# Substitutions in an antibody Fv against DsrC

How does an antibody grip a largely helical surface where aromatic rings lie among charged side chains and exposed backbone groups? Rings offer nonpolar packing, but polar groups need partners if they are buried. This is the problem posed by the sulfur relay protein DsrC from Clostridia.

Target: MTILVKEGYLLDFGAWNREIAKLLAEYDNIYILSEQQWQIIFFIRDYFHDFKRIPSIFKICGATGLTTIDICRLFPRGPVRSAARIAGVPSSFCTGPPVLDNP

Starting Fv: VH: QVQLVQSGAEVKKPGSSVKVSCKASGDSISRLTFSWVRQAPGQGLEWMGGIIPRFDKTNYAPKFQDTVTITADKSTNTVYMEMRSLRSEDTAVYYCASINVFTTPDETKEPWGQGTLVTVSS VL: QSALTQPASVSGSPGQSITISCTGTSSDVGDYSLVSWYQQHPGKAPKLMIFDDSERPSGVSNRFSGSKSGNTASLTISGLQVEDEADYYCSSKNFNTNLYVFGGGTKLTVL

Here is the predicted structure of the unmutated complex.
Amino acid sequence: MTILVKEGYLLDFGAWNREIAKLLAEYDNIYILSEQQWQIIFFIRDYFHDFKRIPSIFKICGATGLTTIDICRLFPRGPVRSAARIAGVPSSFCTGPPVLDNP
Amino acid sequence: QVQLVQSGAEVKKPGSSVKVSCKASGDSISRLTFSWVRQAPGQGLEWMGGIIPRFDKTNYAPKFQDTVTITADKSTNTVYMEMRSLRSEDTAVYYCASINVFTTPDETKEPWGQGTLVTVSS
Amino acid sequence: QSALTQPASVSGSPGQSITISCTGTSSDVGDYSLVSWYQQHPGKAPKLMIFDDSERPSGVSNRFSGSKSGNTASLTISGLQVEDEADYYCSSKNFNTNLYVFGGGTKLTVL
């Protein structure tokens, strides 16, 4: 089974697993995903599953107990968009209108 | 709909401790976050701290960091606040409140418990 | 770390609009903080009326609106009703520290 990834984005949200997440993270030069990075990634996956939207950074803070400073340190190439990409959110959902939750 | 029911009123002596429970129904506490807020008689609201049960992660106001412990028990769907070294100025109504982090703004609710009066007197 | 300043009391007549202010530092009322407003009737738990500066929770009347400008947040109640008589508290969460603070509260009297 070939898993389709184009330009760092997983094409099928449902095909995601932890090994694919590690591959996606390598596109951002992240070679080891920490426990805190996994907490953010899994929250984004659950949120997207429920709402087909990317949560705001403030929603991520509330859900994980991390600060905005922590999240920027954990995902330096774009704290919300990088984490959403690694979580397997397709690019079509990342390039649409701003999400309803706060940036 | 999420509902929060707290344990009953308590009378305590100075120097003792109290543990207040907050039982949730209508959703798993793993999908919720919780805050504890107190209100002394005739006074305003004071945030004490909170917990994210999914990650067992706590955060405390600096005033309470050394005397308050917030915990969660997923098997009973209950959150607890324990306050040690009680003083008379800790006499207050203690509230729990929750938010579901898996919501959009238009569906957000914040249920509060009914409050628990803790009276500290010699 | 600073208290949020609210007027001690405000009053209005049925049908009027009133505004309650909440002023803090830039760290308490600014770009990395979000303000909430709570209504509390005597003997009752607080009820969330506004969150994220201006959002209404499910089931809250659109007579309640929130705004934030500079270091001041405002709660506006239009079409004032007798049952709006209560204590009102602002709160803020600073997302750089994850700490909450409450204002001192405002007693609204409906005359």
């Amino acid at each position: 089974m070939t898993i389709l990834v184009k330009e760092g984005y997983l094409l099928d949200f449902g095909a995601w697993n932890r090994e694919i997440a590690k591959l996606l993270a390598e596109y951002d030069n992240i070679y080891i995903l920490s426990e805190q990075q996994w907490q953010i990634i899994f929250f984004i996956r659950d949120y997207f599953h429920d709402f087909k939207r990317i949560p705001s950074i403030f929603k991520i803070c509330g859900a994980t107990g991390l600060t905005t400073i922590d999240i920027c340190r954990l995902f330096p190439r774009g704290p919300v968009r990088s984490a959403a990409r690694i979580a397997g959110v397709p690019s079509s959902f990342c390039t649409g209108p701003p999400v309803l939750d706060n940036p | 709909q999420v509902q929060l029911v707290q344990s009953g009123a308590e009378v305590k002596k100075p120097g003792s401790s109290v543990k207040v429970s907050c039982k949730a129904s209508g959703d798993s506490i793993s999908r919720l976050t919780f805050s504890w807020v107190r209100q002394a008689p005739g006074q305003g609201l004071e945030w004490m701290g909170g917990i994210i049960p999914r990650f067992d992660k706590t955060n405390y106001a600096p005033k309470f960091q050394d005397t308050v412990t917030i915990t969660a028990d997923k098997s009973t769907n209950t959150v607890y606040m324990e306050m040690r070294s009680l003083r008379s100025e800790d006499t207050a109504v203690y509230y729990c409140a929750s938010i579901n982090v898996f919501t959009t703004p238009d569906e957000t609710k914040e249920p509060w418990g009914q409050g628990t009066l803790v009276t500290v007197s010699s | 770390q600073s208290a949020l300043t609210q007027p001690a009391s405000v009053s209005g007549s049925p049908g009027q609009s009133i505004t309650i202010s909440c002023t803090g530092t830039s760290s308490d009322v600014g770009d990395y903080s979000l303000v909430s407003w709570y209504q509390q009737h005597p003997g009752k738990a607080p009820k969330l009326m506004i969150f994220d500066d201006s959002e209404r929770p499910s089931g809250v009347s659109n007579r309640f609106s929130g705004s934030k400008s500079g270091n001041t947040a405002s709660l506006t109640i239009s079409g004032l009703q007798v049952e709006d008589e209560a204590d009102y508290y602002c709160s803020s969460k600073n997302f750089n520290t994850n700490l909450y603070v409450f204002g001192g509260g405002t007693k609204l009297t409906v005359l």

Every structure and every change in binding described here is computed, not measured. Numbering is sequential along each chain, and VH and VL mark the binder's residues. Each variant is made from, and compared with, the best design so far, called the parent sequence.

## VH Thr103Ile and VH Glu107Leu

In CDR-H3, the backbone of VH Thr103 hydrogen-bonds to target Tyr47 and Lys59, while VH Glu107 grazes target Phe51. Is this variant expected to keep, gain or lose binding?

Prediction: It is likely to lose a great deal. Ile103 keeps only the Lys59 bond, and Leu107 finds no steady partner. The added hydrophobic surface apparently buys no packing, though either substitution could be responsible.

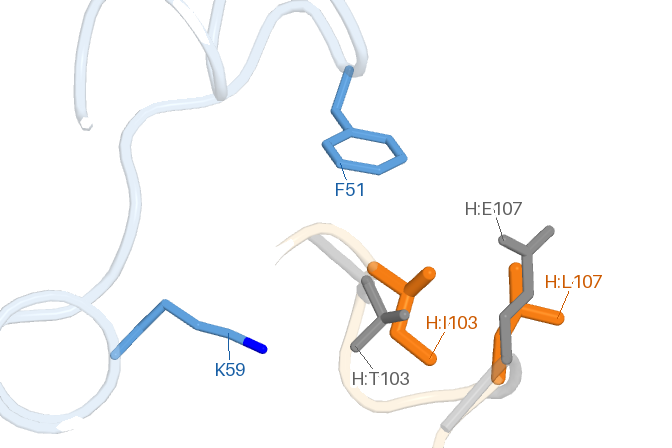
VH Thr103Ile and Glu107Leu near target Phe51 and Lys59, with old side chains gray, new ones orange and target residues blue. These views use one predicted model apiece and draw its polar contacts as dashes; the text counts only contacts that most of the models share.

## VH Phe55Tyr

VH Phe55, in CDR-H2, rests against target Gln39 and Thr64. How should the tyrosine variant rank against the parent sequence?

Prediction: Above it. Tyr55 keeps the same packing, and the backbone of VL Phe95 gains a further hydrogen bond to target Thr68. A hydroxyl may suit these polar neighbours, although no bond from it appears. Tyr55 joins the parent sequence.

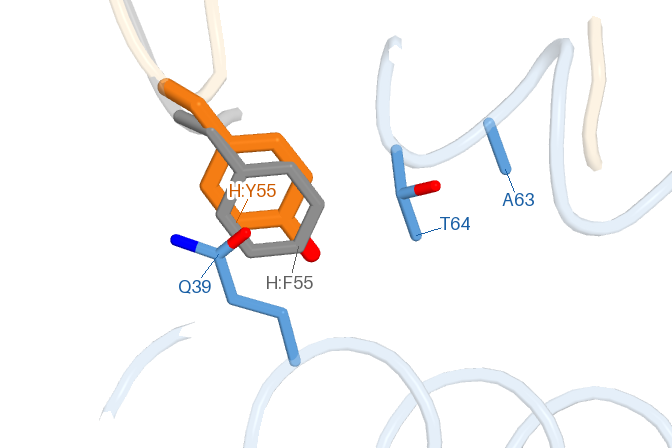
VH Phe55Tyr with target Gln39, Ala63 and Thr64.

## VH Thr33Arg and VL Asp31Asn

VH Thr33 in CDR-H1 brushes target Gly62, and VL Asp31 in CDR-L1 brushes target Phe58. Is binding gained or reduced?

Prediction: Greatly reduced. Arg33 forms salt bridges with target Asp46 and Asp50, and Asn31 bonds to the backbone of target Gly14, but the Fv sits in a different pose. The new bonds probably come at the expense of the original fit.

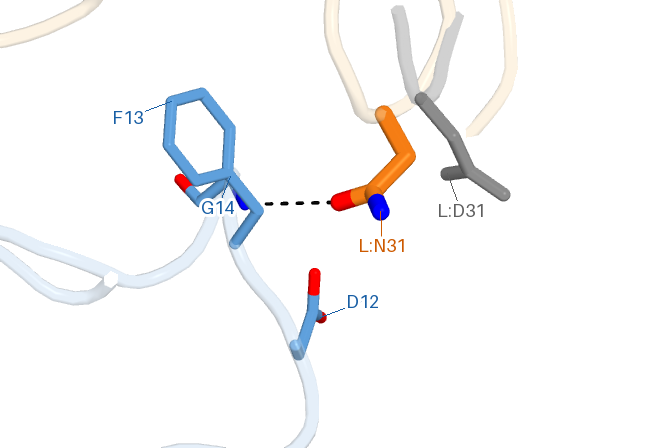
VL Asp31Asn with target Asp12, Phe13 and Gly14, the old binder laid onto the variant's pose.

## VH Lys57Leu

VH Lys57, in CDR-H2, hydrogen-bonds to the backbone of target Thr64 and lies against Gly65. Does leucine raise, lower or preserve binding?

Prediction: It lowers it sharply, and the complex cannot be placed reliably. Leucine's side chain cannot donate a hydrogen bond, which may matter beside exposed backbone.

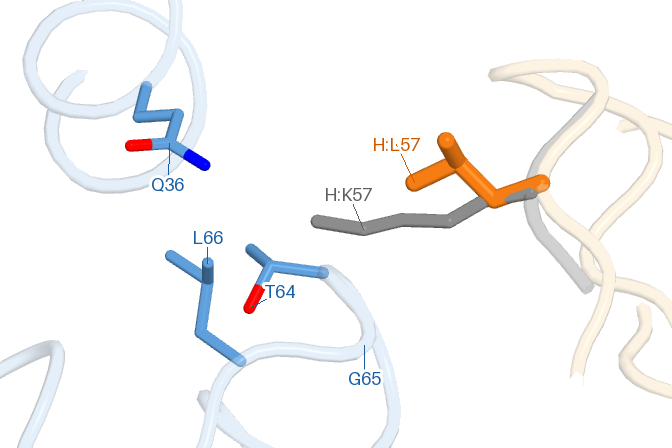
VH Lys57Leu with target Gln36, Thr64, Gly65 and Leu66.

## VH Lys57Gln

Here the lysine that meets target Thr64 and Gly65 becomes a neutral, polar residue. Is that worth doing?

Prediction: Probably not, as binding falls. Gln57 still lies against Gly65 but makes no bond to Thr64. Together with the leucine result, this suggests that lysine's reach or charge matters, beyond polarity alone.

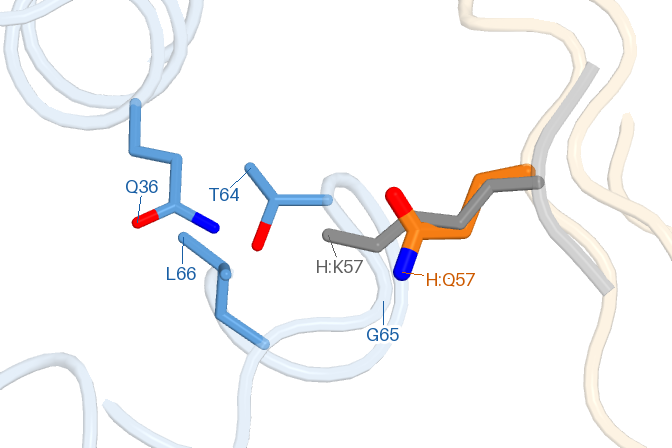
VH Lys57Gln with target Gln36, Thr64, Gly65 and Leu66.

## VH Thr103Tyr and VL Leu34Gly

In the current parent sequence, VH Thr103 only skims target Tyr47, Phe51 and Lys59. VL Leu34, in CDR-L1, packs against target Phe58. Should this variant keep, gain or lose binding?

Prediction: It is likely to lose heavily, with no dependable pose. Glycine removes a nonpolar partner for Phe58 and tyrosine may crowd CDR-H3, but the effects cannot be separated.

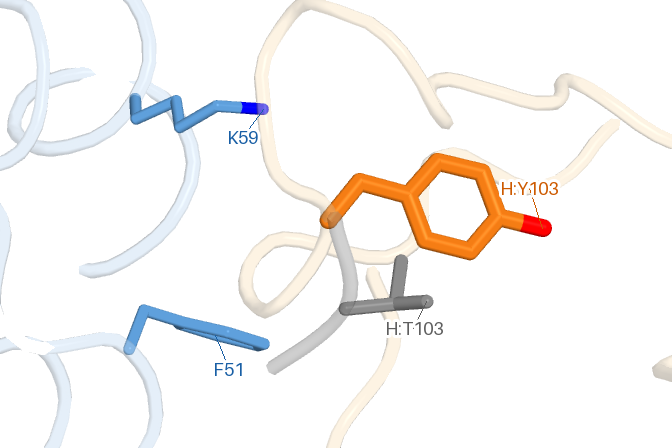
VH Thr103Tyr with target Phe51 and Lys59.

## VH Phe102Leu and VL Leu34Asn

VH Phe102, in CDR-H3, lies against target Phe43 and Asp46, and VL Leu34 against target Phe58. Where should this variant rank?

Prediction: Far below the parent sequence. Both replacements keep their neighbours, and Leu102 adds target Tyr47. VL Asn98 gains target Thr67, while VH Tyr55 loses target Thr64. These contacts do not explain so large a drop, though a smaller side chain and a polar amide may each be a poorer match for an aromatic ring.

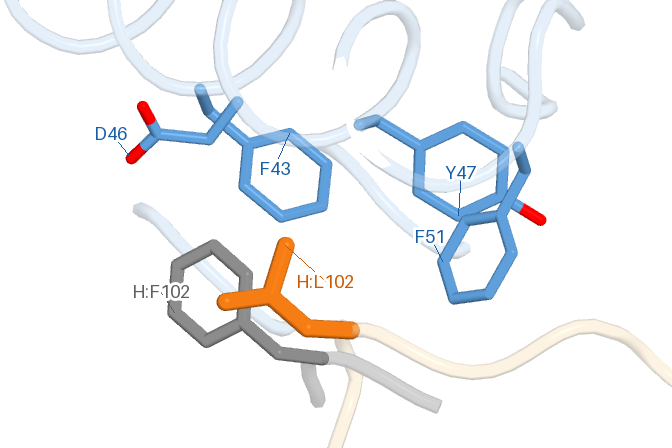
VH Phe102Leu with target Phe43, Asp46, Tyr47 and Phe51.

## VL Phe95Val

VL Phe95, in CDR-L3, packs against target Phe58 and Cys61, and its backbone hydrogen-bonds with target Thr68. Is binding gained or reduced with valine?

Prediction: Reduced. Val95 merely grazes target Thr67 and Ile69. VL Asn96 loses its hold on target Thr68 and Ile69, and VH Tyr55 leaves target Thr64. The ring seems to seat the loop as well as supply packing.

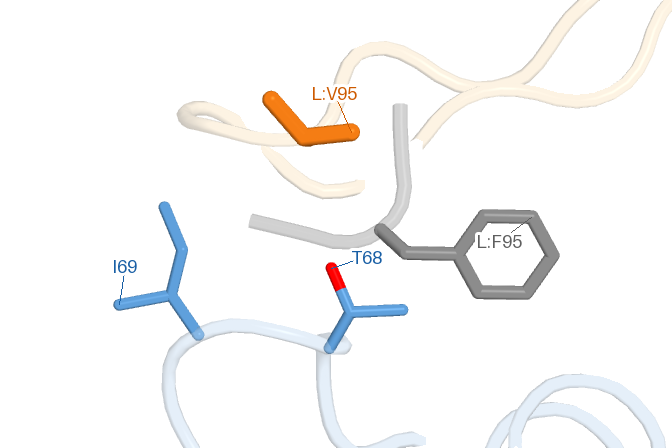
VL Phe95Val with target Thr68 and Ile69, the old binder laid onto the variant's pose.

## VH Pro105Leu and VL Phe95Met

VH Pro105, in CDR-H3, lightly touches target Arg53, while VL Phe95 engages target Phe58, Cys61 and Thr68. Does this pair raise, lower or preserve binding?

Prediction: It lowers it. Met95 retains the packing and the backbone-to-backbone bond but lacks the additional Thr68 bond. Leu105 reaches target Asp101 and Asn102. A flexible chain may replace the ring imperfectly, or leucine may suit its polar neighbours poorly.

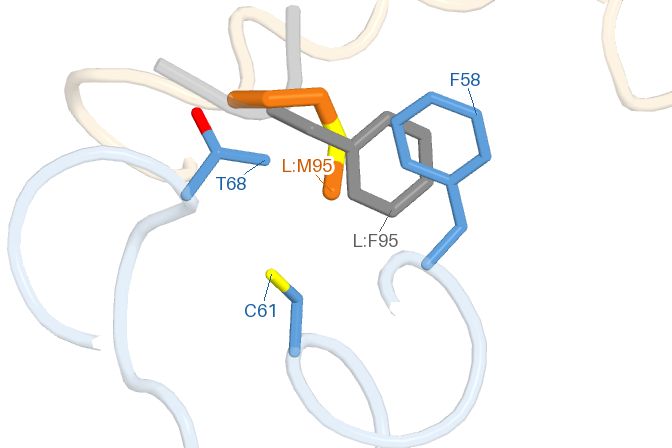
VL Phe95Met with target Phe58, Cys61 and Thr68.

## VH Thr103Ala

VH Thr103 makes only glancing contact with target Tyr47, Phe51 and Lys59. Is trimming it to alanine worthwhile?

Prediction: Not for binding, which stays about the same. Ala103 bonds to target Lys59 through its backbone, so threonine's side chain appears dispensable. The parent sequence keeps threonine.

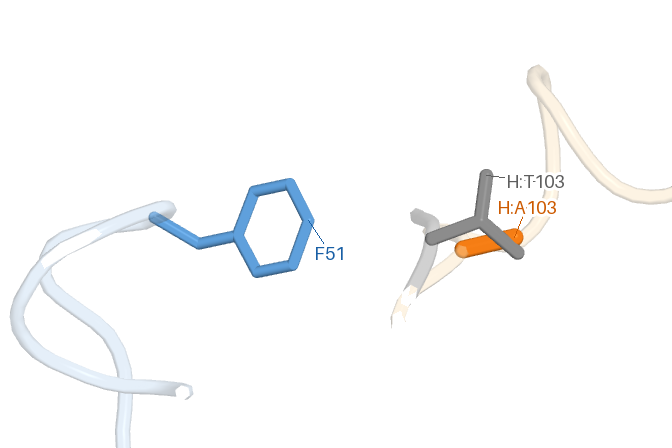
VH Thr103Ala with target Phe51.

## VH Phe102Tyr and VL Phe95Ile

VH Phe102 meets target Phe43 and Asp46, and VL Phe95 meets target Phe58, Cys61 and Thr68. Would this variant be expected to keep, gain or lose binding?

Prediction: It is likely to lose binding. Tyr102 keeps only Phe43, and Ile95 just brushes target Thr67, Thr68 and Ile69. VL Asn96 and VH Tyr55 lose the same contacts as with valine, although VH Val101 gains target Gly62 and VL Asn98 gains Thr67. The resemblance suggests that β-branched residues fit position 95 poorly, but the share due to Tyr102 is unknown.

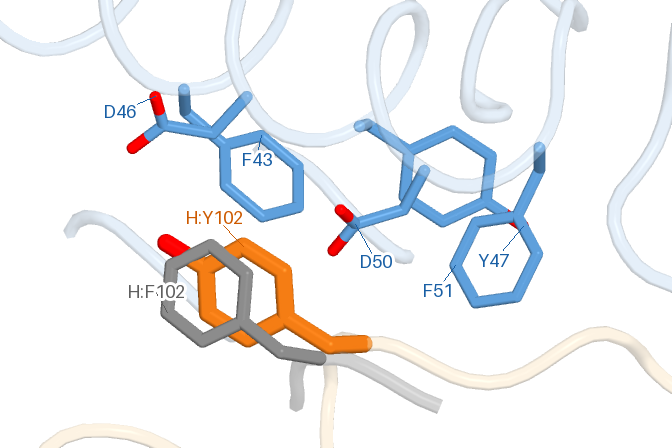
VH Phe102Tyr with target Phe43, Asp46, Tyr47, Asp50 and Phe51.

## VL Tyr32Phe

VL Tyr32, in CDR-L1, grazes target Phe58 and Thr68. How should the variant without its hydroxyl rank?

Prediction: About level with the parent sequence. Phe32 makes the same light contacts, so the hydroxyl seems to contribute little. The substitution is not carried forward.

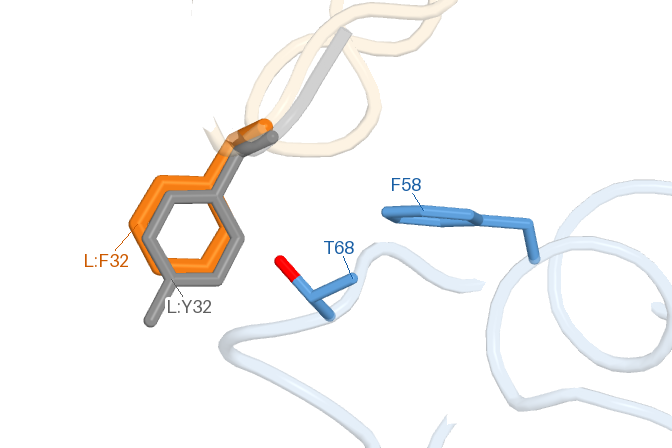
VL Tyr32Phe with target Phe58 and Thr68.

## VH Tyr55Phe and VL Asn98Gly

VH Tyr55 rests against target Gln39 and Thr64. VL Asn98, in CDR-L3, hydrogen-bonds to the backbone of target Gly65 and Leu66. Is binding gained or reduced?

Prediction: Strongly reduced. Phe55 keeps only Gln39, and Gly98 just skims target Thr67. VL Phe95 shifts onto target Ile69, losing Phe58, Cys61 and its backbone-to-backbone bond with Thr68. The asparagine may anchor CDR-L3, though this variant also undoes the favorable substitution at VH 55.

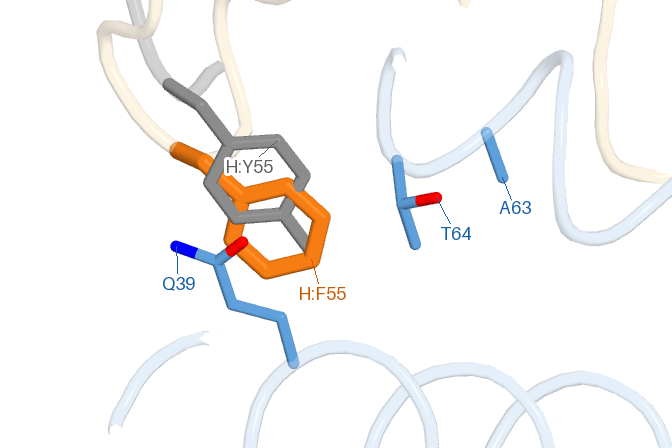
VH Tyr55Phe with target Gln39, Ala63 and Thr64.

## VH Tyr55Lys and VL Asn98Gly

Lysine replaces the VH ring beside target Gln39 and Thr64, and glycine replaces the VL amide bonded to target Gly65 and Leu66. Does this raise, lower or preserve binding?

Prediction: It lowers it greatly, and no trustworthy pose emerges. Losing both ring packing and the amide's bonds is a plausible cause, but neither substitution is isolated.

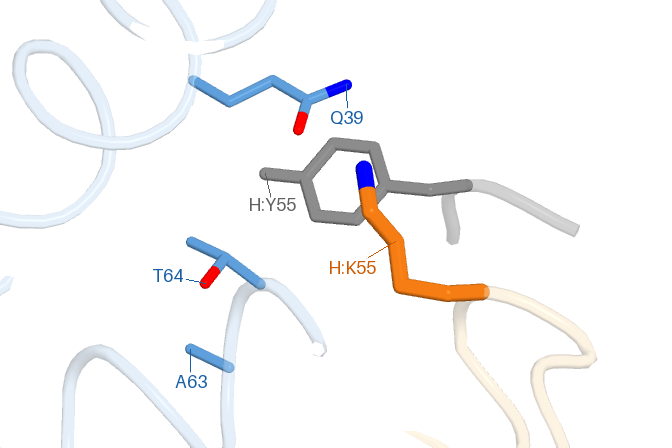
VH Tyr55Lys with target Gln39, Ala63 and Thr64.

## VH Arg54Phe and VL Tyr32Phe

VH Arg54, in CDR-H2, forms a salt bridge with target Asp46, while VL Tyr32 brushes target Phe58 and Thr68. Is this pair worth making?

Prediction: Probably not, since binding falls steeply and the pose is uncertain. Tyr32Phe alone changes little, so Arg54Phe is the likelier cause. It puts a nonpolar ring where a charge paired with a carboxylate.

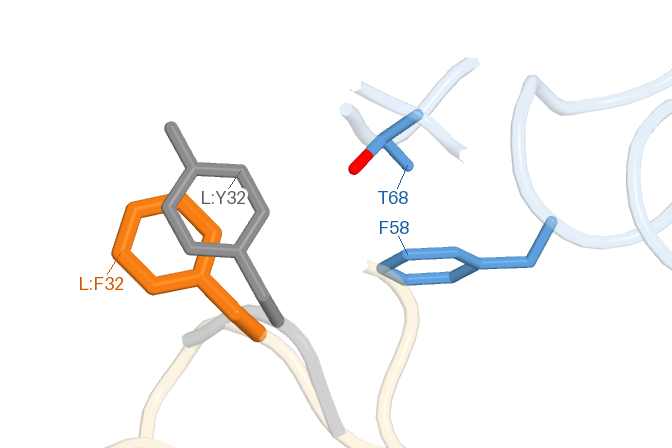
VL Tyr32Phe with target Phe58 and Thr68, the variant laid onto the parent's pose.

## VH Pro105Tyr and VL Asn96Thr

VH Pro105 grazes target Arg53. VL Asn96, in CDR-L3, hydrogen-bonds to target Thr68 and packs against Ile69. Should this variant keep, gain or lose binding?

Prediction: It is likely to gain. Tyr105 only brushes target Phe51, and Thr96 keeps Ile69 without the Thr68 bond. VH Phe102 gains target Ala63, VH Thr104 moves from target Phe51 to Asp50, and VL Asn98 gains target Thr67. VH Arg54 loses its salt bridge, so that bridge appears dispensable here. The benefit may come from the loops resettling, and neither substitution can be credited alone. Both join the parent sequence.

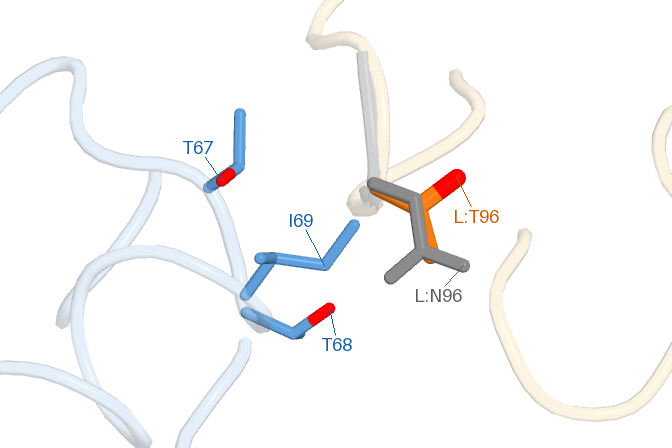
VL Asn96Thr with target Thr67, Thr68 and Ile69.

## VH Lys57Leu and VL Tyr32Val

VH Lys57 still engages target Thr64 and Gly65, and VL Tyr32 still grazes target Phe58 and Thr68. How should this variant rank against the new parent sequence?

Prediction: Below it. Leu57 only skims Thr64, and Val32 only Phe58. VH Thr104 loses target Asp50, and VL Asn98 loses target Thr67. The missing lysine bond fits the earlier results at VH 57, though valine may contribute.

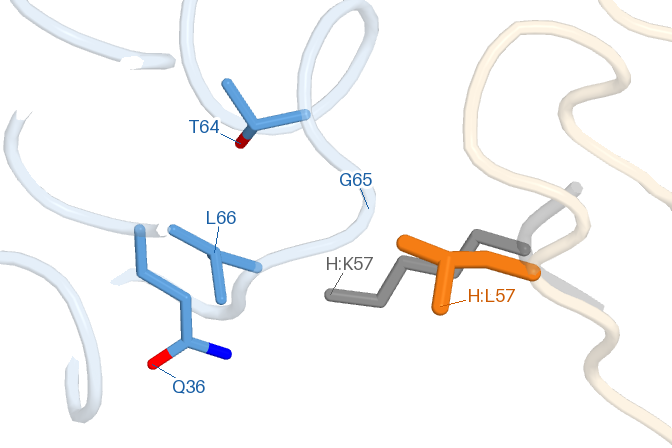
VH Lys57Leu with target Gln36, Thr64, Gly65 and Leu66.

## The resulting design

The best design carries VH Phe55Tyr, VH Pro105Tyr and VL Asn96Thr. It is predicted to bind better than the starting Fv, with a confidently modelled interface.

Final Fv: VH: QVQLVQSGAEVKKPGSSVKVSCKASGDSISRLTFSWVRQAPGQGLEWMGGIIPRYDKTNYAPKFQDTVTITADKSTNTVYMEMRSLRSEDTAVYYCASINVFTTYDETKEPWGQGTLVTVSS VL: QSALTQPASVSGSPGQSITISCTGTSSDVGDYSLVSWYQQHPGKAPKLMIFDDSERPSGVSNRFSGSKSGNTASLTISGLQVEDEADYYCSSKNFTTNLYVFGGGTKLTVL

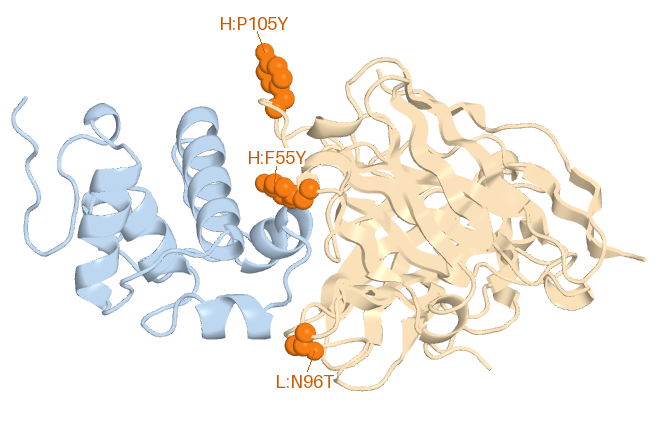
The final complex, with the target pale blue, the binder pale orange and side chains that differ from the start as orange spheres.

## What DsrC asks of a binder

The predictions favor long polar side chains along the target's exposed backbone: lysine at VH 57 for Thr64 and Gly65, and asparagine at VL 98 for Gly65 and Leu66. They also favor rings for packing: tyrosine at VH 55 against target Gln39, and phenylalanine at VL 95 against target Phe58 and Cys61, with its backbone bonded to Thr68.

VH Phe102 on target Phe43 and Ala63, and VL Leu34 on target Phe58, also look worth keeping, although they, like VL Asn98, are changed only in pairs. VH Tyr105 and VL Thr96 are favored together. In the final model, VH Ile52 and Val101 cover target Thr64 and Ala63, VL Thr96 meets target Ile69, and VH Asp106 forms a salt bridge with target Arg53.

Alanine at VH 103 and phenylalanine at VL 32 are each tolerated. The predictions argue against leucine or glutamine at VH 57 and β-branched residues at VL 95. Less directly, they argue against bulk at VH 103, phenylalanine at VH 54, glycine at VL 98, and new salt bridges that come with a displaced pose.